The starting design is a 120-residue nanobody (VHH) that sits against a cupin type-2 domain-containing protein from Flavihumibacter, meeting it with CDR3, parts of CDR1 and CDR2, and one face of its framework.

Target: MLHLNDIPAKEFLPGLFGKMLHGESSTLGVWEIRKGAVIPEHSHVNEQITYITEGELQMTIGGKTTVFGPGNVQVIPPNVPHSGLALTDCRVIDSWTPVREAYR

Starting design: QVQLVETGGGLVQAGGSLRLSCAASGNIFNIVYSGWFRQAPGKQRELVAAIIGGERAEYADSVKGRFTISRDNTKGSVYLQMNSLKPEDTAVYYCAAVQSGEDGGFSGYWGRGTQVTVSS

Modelled complex:
Amino acid sequence: MLHLNDIPAKEFLPGLFGKMLHGESSTLGVWEIRKGAVIPEHSHVNEQITYITEGELQMTIGGKTTVFGPGNVQVIPPNVPHSGLALTDCRVIDSWTPVREAYR
Amino acid sequence: QVQLVETGGGLVQAGGSLRLSCAASGNIFNIVYSGWFRQAPGKQRELVAAIIGGERAEYADSVKGRFTISRDNTKGSVYLQMNSLKPEDTAVYYCAAVQSGEDGGFSGYWGRGTQVTVSS
């Protein structure tokens, strides 16, 4: 059993601090995102499930822009372009399947 | 590795202008985000302006209409033109860049910062 406090955070992008836990088949990412941080448009082969636990995160997914608040969940299919803009400080949980090798 | 160096900071009167420059060197392939952040004493670092994908600019509400971000894609240099400066703009200004990999992962880089002081 691991506690999040025992996982070192890394600043993956300006204002985007993440903790990664890699299983055999999937990765869980726990993000703290500063207000104003931008997640540039990107895509990857991994299916992503995004869960916003705090704050307001504007996401563009496949060209459609929506503001996600606490409790909102979204599946981002493989290879679908997506981007984000934190309108407030945010806490976000992402999962990726298969394992997100880029963040190992 | 990418290295970022800011220049152009200094002391300026309220209402004045400054132009900040950020020079990038090293392995500068696939820079997909370039931005300016600032941090005033006792405050958290905040976004000022960013260019996303080399084309789209975003601005903090507090600087819209006064600041302009631009990028020389040939040199990888990023500029911040700051007009109508206010004492509230006083801060250390940091250049930031994000490099993408082929797998959609990101690496972020920061400069050491340049001081901007706006006197009333």

Residues are numbered sequentially along each chain, not by an antibody scheme. The binder's Y33, F37, A96, V98 and W110 gather around target P14, while its R45 forms a salt bridge with target E11. In CDR3, F106 lies against target L13, P40 and H42, and D103 and G104 make backbone hydrogen bonds to target R100. All structures and changes in binding described here are computed, not measured. Each step makes one swap in the parent sequence, the best design up to that point.

The first step is G105T in CDR3, and neither the variant nor the parent sequence is predicted to be the better binder. Glycine grazes target R100, A102 and Y103, whereas threonine grazes only A102. The backbone hydrogen bonds from binder D103 and G104 to R100 disappear, so the contacts do not explain the even result. The parent stays.

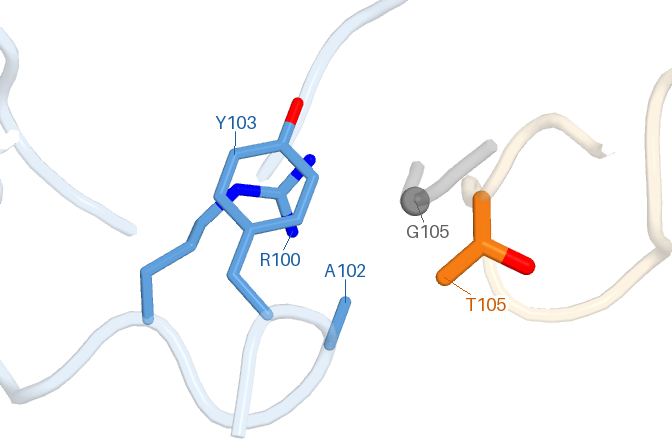
G105T beside target R100, A102 and Y103, with the old side chain gray, the new one orange and target residues blue. Throughout, dashed lines are the polar contacts of just the one model drawn; the text goes by what most predictions agree on, which may be fewer bonds.

Carrying F106V, the binder is expected to attach far less firmly. Phenylalanine reaches from target L13, on a strand, to P40 and H42, on a loop, but the valine variant cannot be placed reliably. A short, branched side chain probably cannot span that distance.

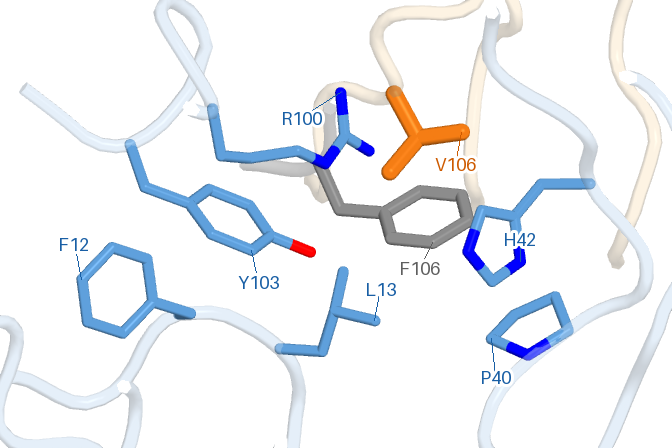
F106V among target residues including L13, P40 and H42.

Following V32I in CDR1, the target is predicted to be bound worse than by the parent sequence. Valine rests on target P40, while the pose with isoleucine is uncertain. There may be little room for an added methyl group, though no dependable contacts confirm this.

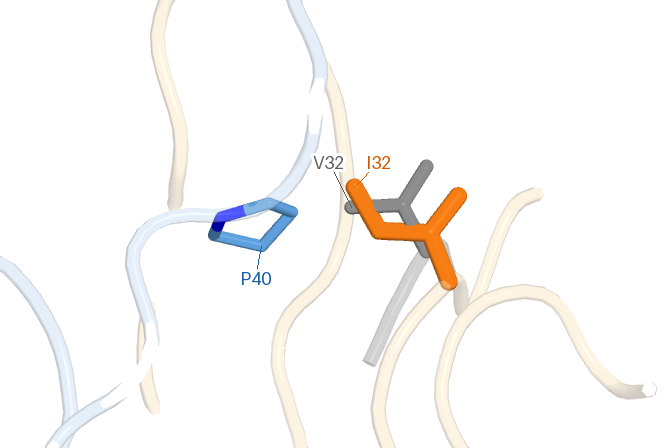
V32I next to target P40.

If D103Y is made in CDR3, the binder is predicted to bind better. Tyrosine keeps the backbone hydrogen bond to target R100 and also leans on E101 and A102. The gain may come from this added surface, from removing a negative charge near target E101, or from both. D103Y enters the parent sequence.

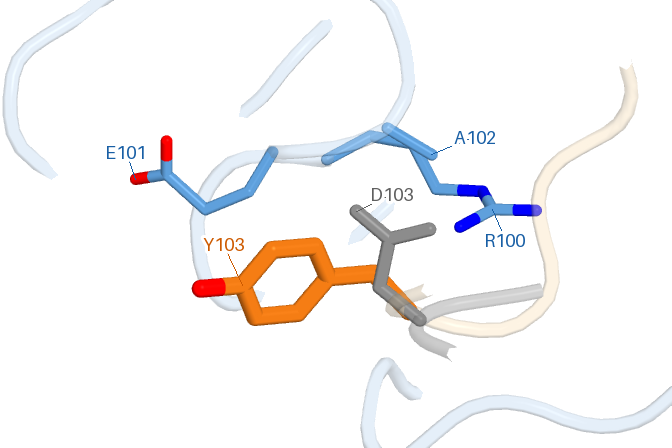
D103Y with target R100, E101 and A102.

Following G104E, the binder is expected to bind less tightly. Glutamate exchanges glycine's backbone hydrogen bond to target R100 for a salt bridge and meets target S43 and H44, while binder Y33 gains a hydrogen bond to the backbone of target G36. However, binder Y103 loses its hold on target R100, E101 and A102, which seems to outweigh these additions.

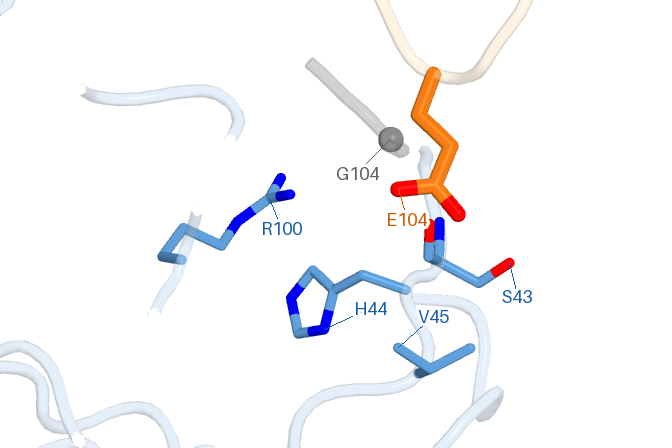
G104E with target S43, H44, V45 and R100.

Between the parent sequence and its CDR3 variant G108L, the better predicted binder is the variant, by a wide margin. Glycine only brushes target F12, but leucine lies along E11, F12, L13 and P14, and binder Y33 recovers its initial contact with P14. Leucine plausibly fills vacant space beside this strand and buries nonpolar surface. G108L is carried forward with D103Y.

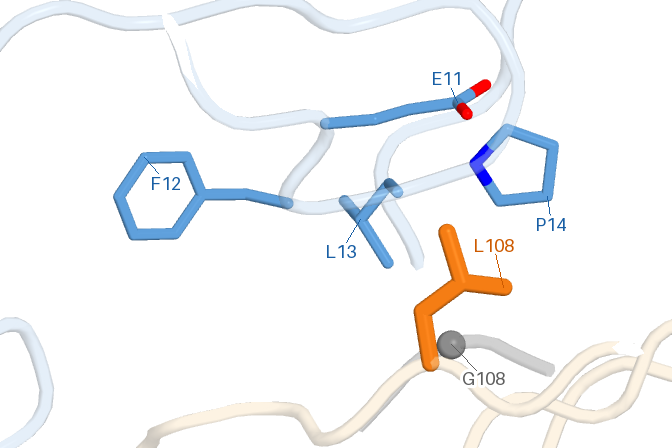
G108L alongside target E11, F12, L13 and P14.

With V98F in CDR3, the modelled attachment is far less firm. Valine fits against target L13 and P14, whereas the phenylalanine variant has no trustworthy placement. The ring is probably too bulky for a position already close to the target.

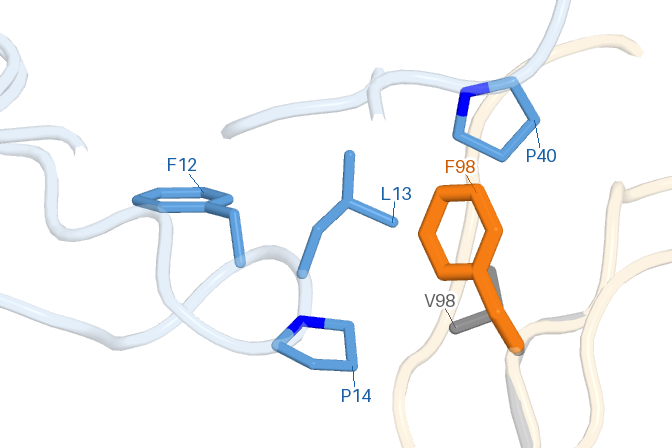
V98F near target F12, L13, P14 and P40, with the variant laid onto the earlier design's pose.

After F106H, the target is predicted to be bound far worse than by the parent sequence. Histidine retains target L13 and H42 but gives up P40, and binder Y103 parts from target A102. A flat ring alone appears insufficient when it is smaller and more polar than phenylalanine's.

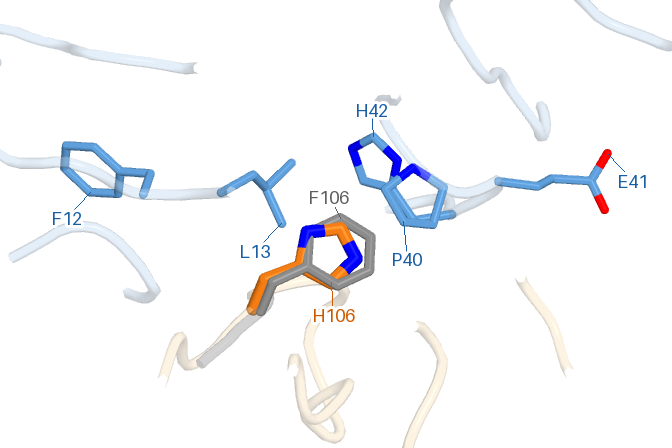
F106H with target F12, L13, P40, E41 and H42.

If G104Y is made, the binder is expected to bind far worse. Glycine's backbone hydrogen bond to target R100 is lost, and tyrosine merely skims A102. Binder Y103 also loses its bond to R100 and its contact with A102. As with glutamate, adding a side chain seems to disturb the neighbouring backbone.

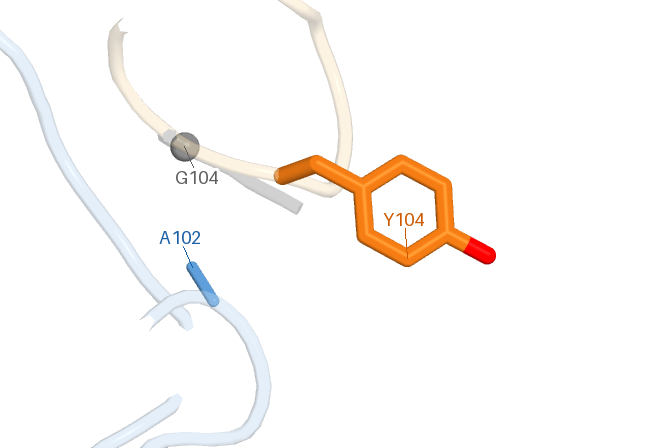
G104Y near target A102, with the old binder laid onto the new pose.

Following F106P, the binder is predicted to hold the target far less tightly. The ring's contacts with target L13, P40 and H42 give way to an unresolved pose. Proline lacks phenylalanine's reach and also constrains the backbone, and either could contribute.

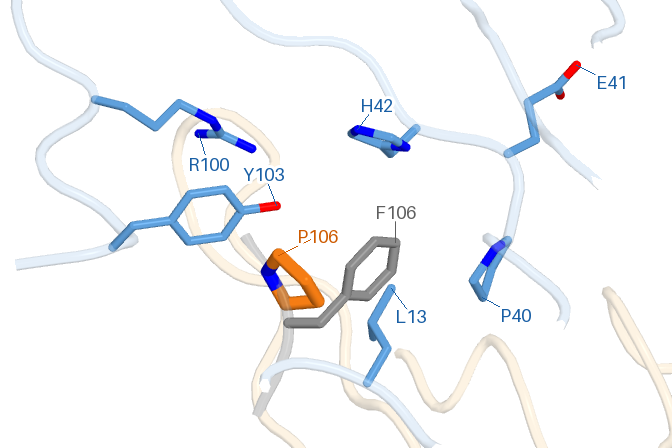
F106P amid target residues including L13, P40, H42 and R100.

Of the parent sequence and the F106L variant, the parent is by far the better computed binder. Leucine reaches target L13 and H42 but misses P40. Binder V98 also loses target P14, and binder Y103 loses target A102. Hydrophobicity apparently cannot substitute for the size and shape of the ring.

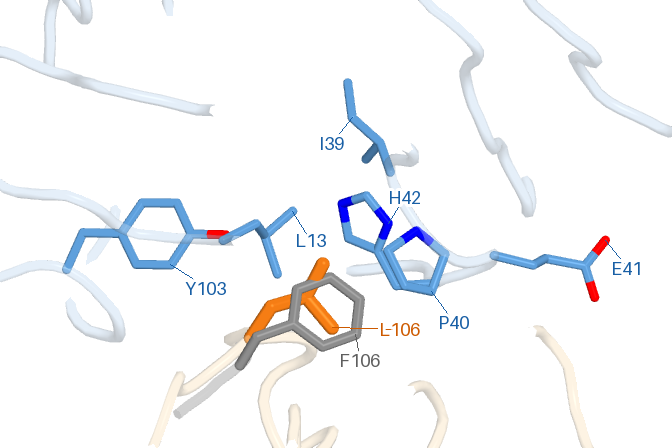
F106L with target L13, I39, P40, E41, H42 and Y103.

Carrying Y33V in CDR1, the binder is expected to attach less firmly. Tyrosine rests against target P14, whereas valine makes only glancing contact with P40. Aromatic rings often pair well with proline, and valine is probably too short to preserve that contact.

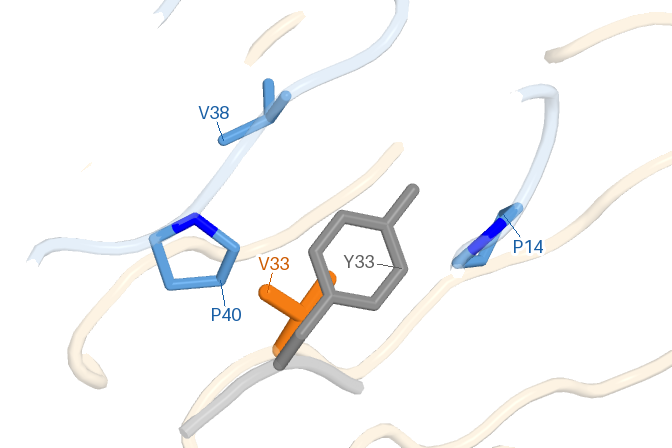
Y33V beside target P14, V38 and P40.

Following F106Q, the target is predicted to be bound much worse than by the parent sequence. No reliable arrangement replaces phenylalanine's fit against target L13, P40 and H42. Glutamine has length, but its flexible, polar side chain is probably a poor match for this largely nonpolar patch.

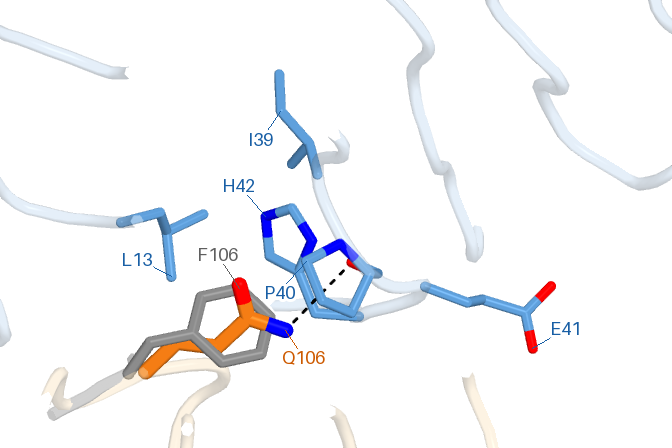
F106Q with target L13, I39, P40, E41 and H42.

When G104L is made, modelled binding is far worse. Leucine finds no lasting contact in place of glycine's hydrogen bond to target R100, and binder Y103 again lets go of R100 and A102. The same substitution helped at binder position 108, suggesting that one glycine left useful space while this one supports the loop's shape.

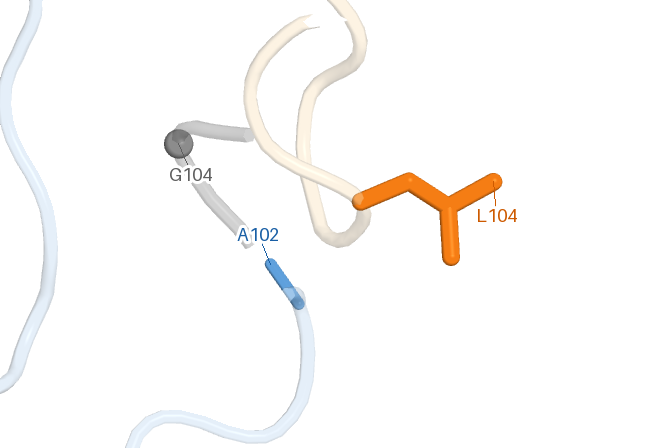
G104L near target A102, with the old binder superimposed on the new pose.

Following G105D, the binder is predicted to bind more tightly. Glycine lightly touches target R100 and A102, while aspartate settles against A102 as binder Y103 releases it. The negative charge may complement nearby target R100, which would fit the lack of gain from neutral threonine, although no salt bridge appears. G105D joins D103Y and G108L in the parent sequence.

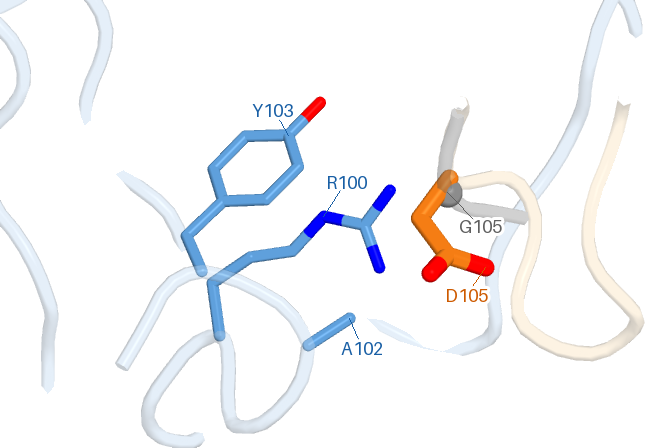
G105D beside target R100, A102 and Y103.

Comparing the V98I variant with this new parent sequence, the parent is the better predicted binder. Isoleucine keeps target L13 and P14 and adds P40, but binder Y33 loses target P14 and binder L108 loses target F12. Together with V98F, this suggests that extra bulk here crowds the interface.

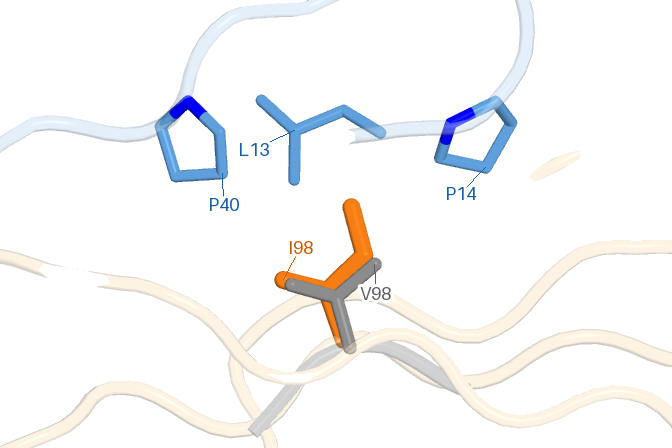
V98I with target L13, P14 and P40.

Bearing F106S, the binder is expected to attach far less firmly. Where phenylalanine spans target L13, P40 and H42, the serine variant cannot be positioned with any certainty. Small and polar, serine presumably offers neither the reach nor the nonpolar surface needed.

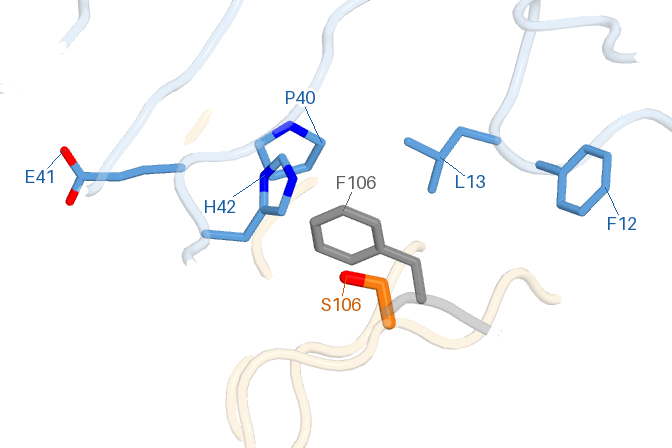
F106S among target F12, L13, P40, E41 and H42.

After G104D, the target is predicted to be bound worse than by the parent sequence. Aspartate contacts target H42, S43 and H44 and replaces the backbone hydrogen bond to R100 with a salt bridge. Binder Y103 loses its own bond to R100, and binder D105 leaves target A102. The salt bridge and added contacts may explain why acidic residues cost less here than tyrosine or leucine.

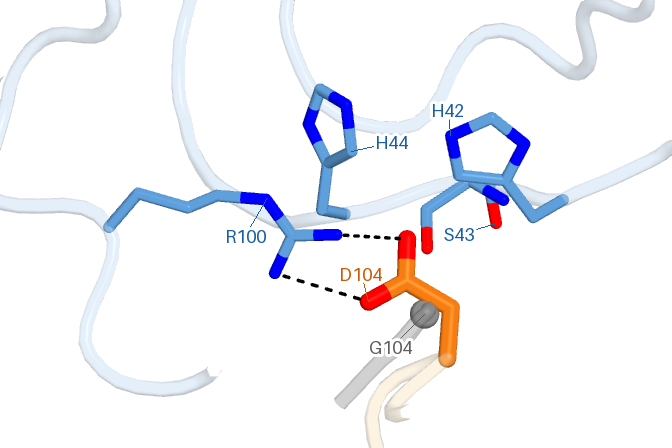
G104D with target H42, S43, H44 and R100.

If F106L is made again, now alongside G105D, the binder is expected to bind far worse. Leucine once more keeps target L13 and H42 without P40. Binder V98 loses target P14, and binder Y103 loses its hydrogen bond to target R100. The repeat suggests that the ring also helps seat the rest of CDR3.

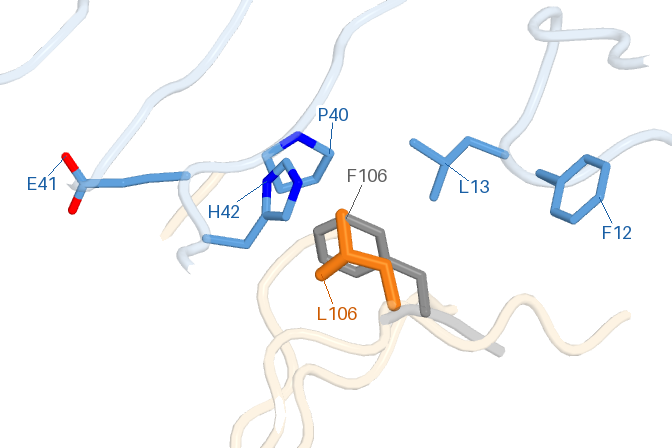
F106L with target F12, L13, P40, E41 and H42.

The best design overall is D103Y+G105D+G108L, which is predicted to bind far better than the starting design and has a confidently modelled interface.

Final design: QVQLVETGGGLVQAGGSLRLSCAASGNIFNIVYSGWFRQAPGKQRELVAAIIGGERAEYADSVKGRFTISRDNTKGSVYLQMNSLKPEDTAVYYCAAVQSGEYGDFSLYWGRGTQVTVSS

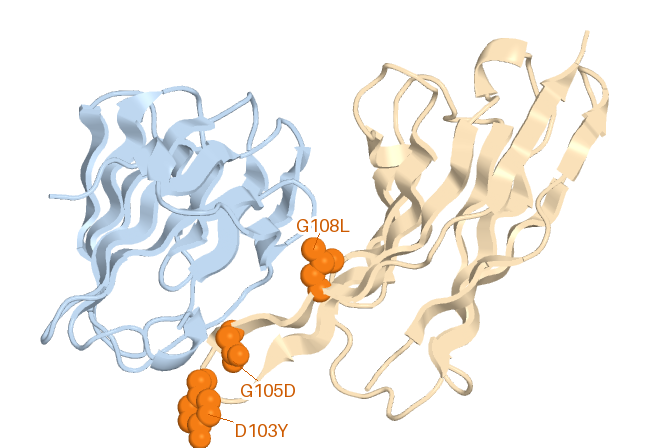
The whole final complex, with the target pale blue, the binder pale orange and the side chains that differ from the start as orange spheres.

The predictions favor a binder that covers the target's E11 to P14 stretch and its loop at P40 and H42 with closely fitted, mostly nonpolar side chains. That means phenylalanine at binder position 106, leucine at 108, compact valines at 32 and 98, and tyrosine at 33. Around this core, binder F37 and W110 flank target P14 and binder I52 meets target V38, while binder R45 pairs with target E11 and binder Q44 hydrogen-bonds to target R34. No swap tests these supporting positions.

Near target R100, the predictions favor preserving the backbone hydrogen bonds from binder positions 103 and 104, with tyrosine at 103, glycine at 104 and aspartate at 105 against target A102. The tyrosine's added contacts do not persist in the final model, so the reason for its benefit remains uncertain.

The swaps to avoid, on these predictions, are smaller or more polar residues at binder position 106, added bulk at 32 or 98, a short side chain at 33, and replacement of G104. New contacts, even a salt bridge, can leave predicted binding weaker when neighbouring residues lose their own hold on the target.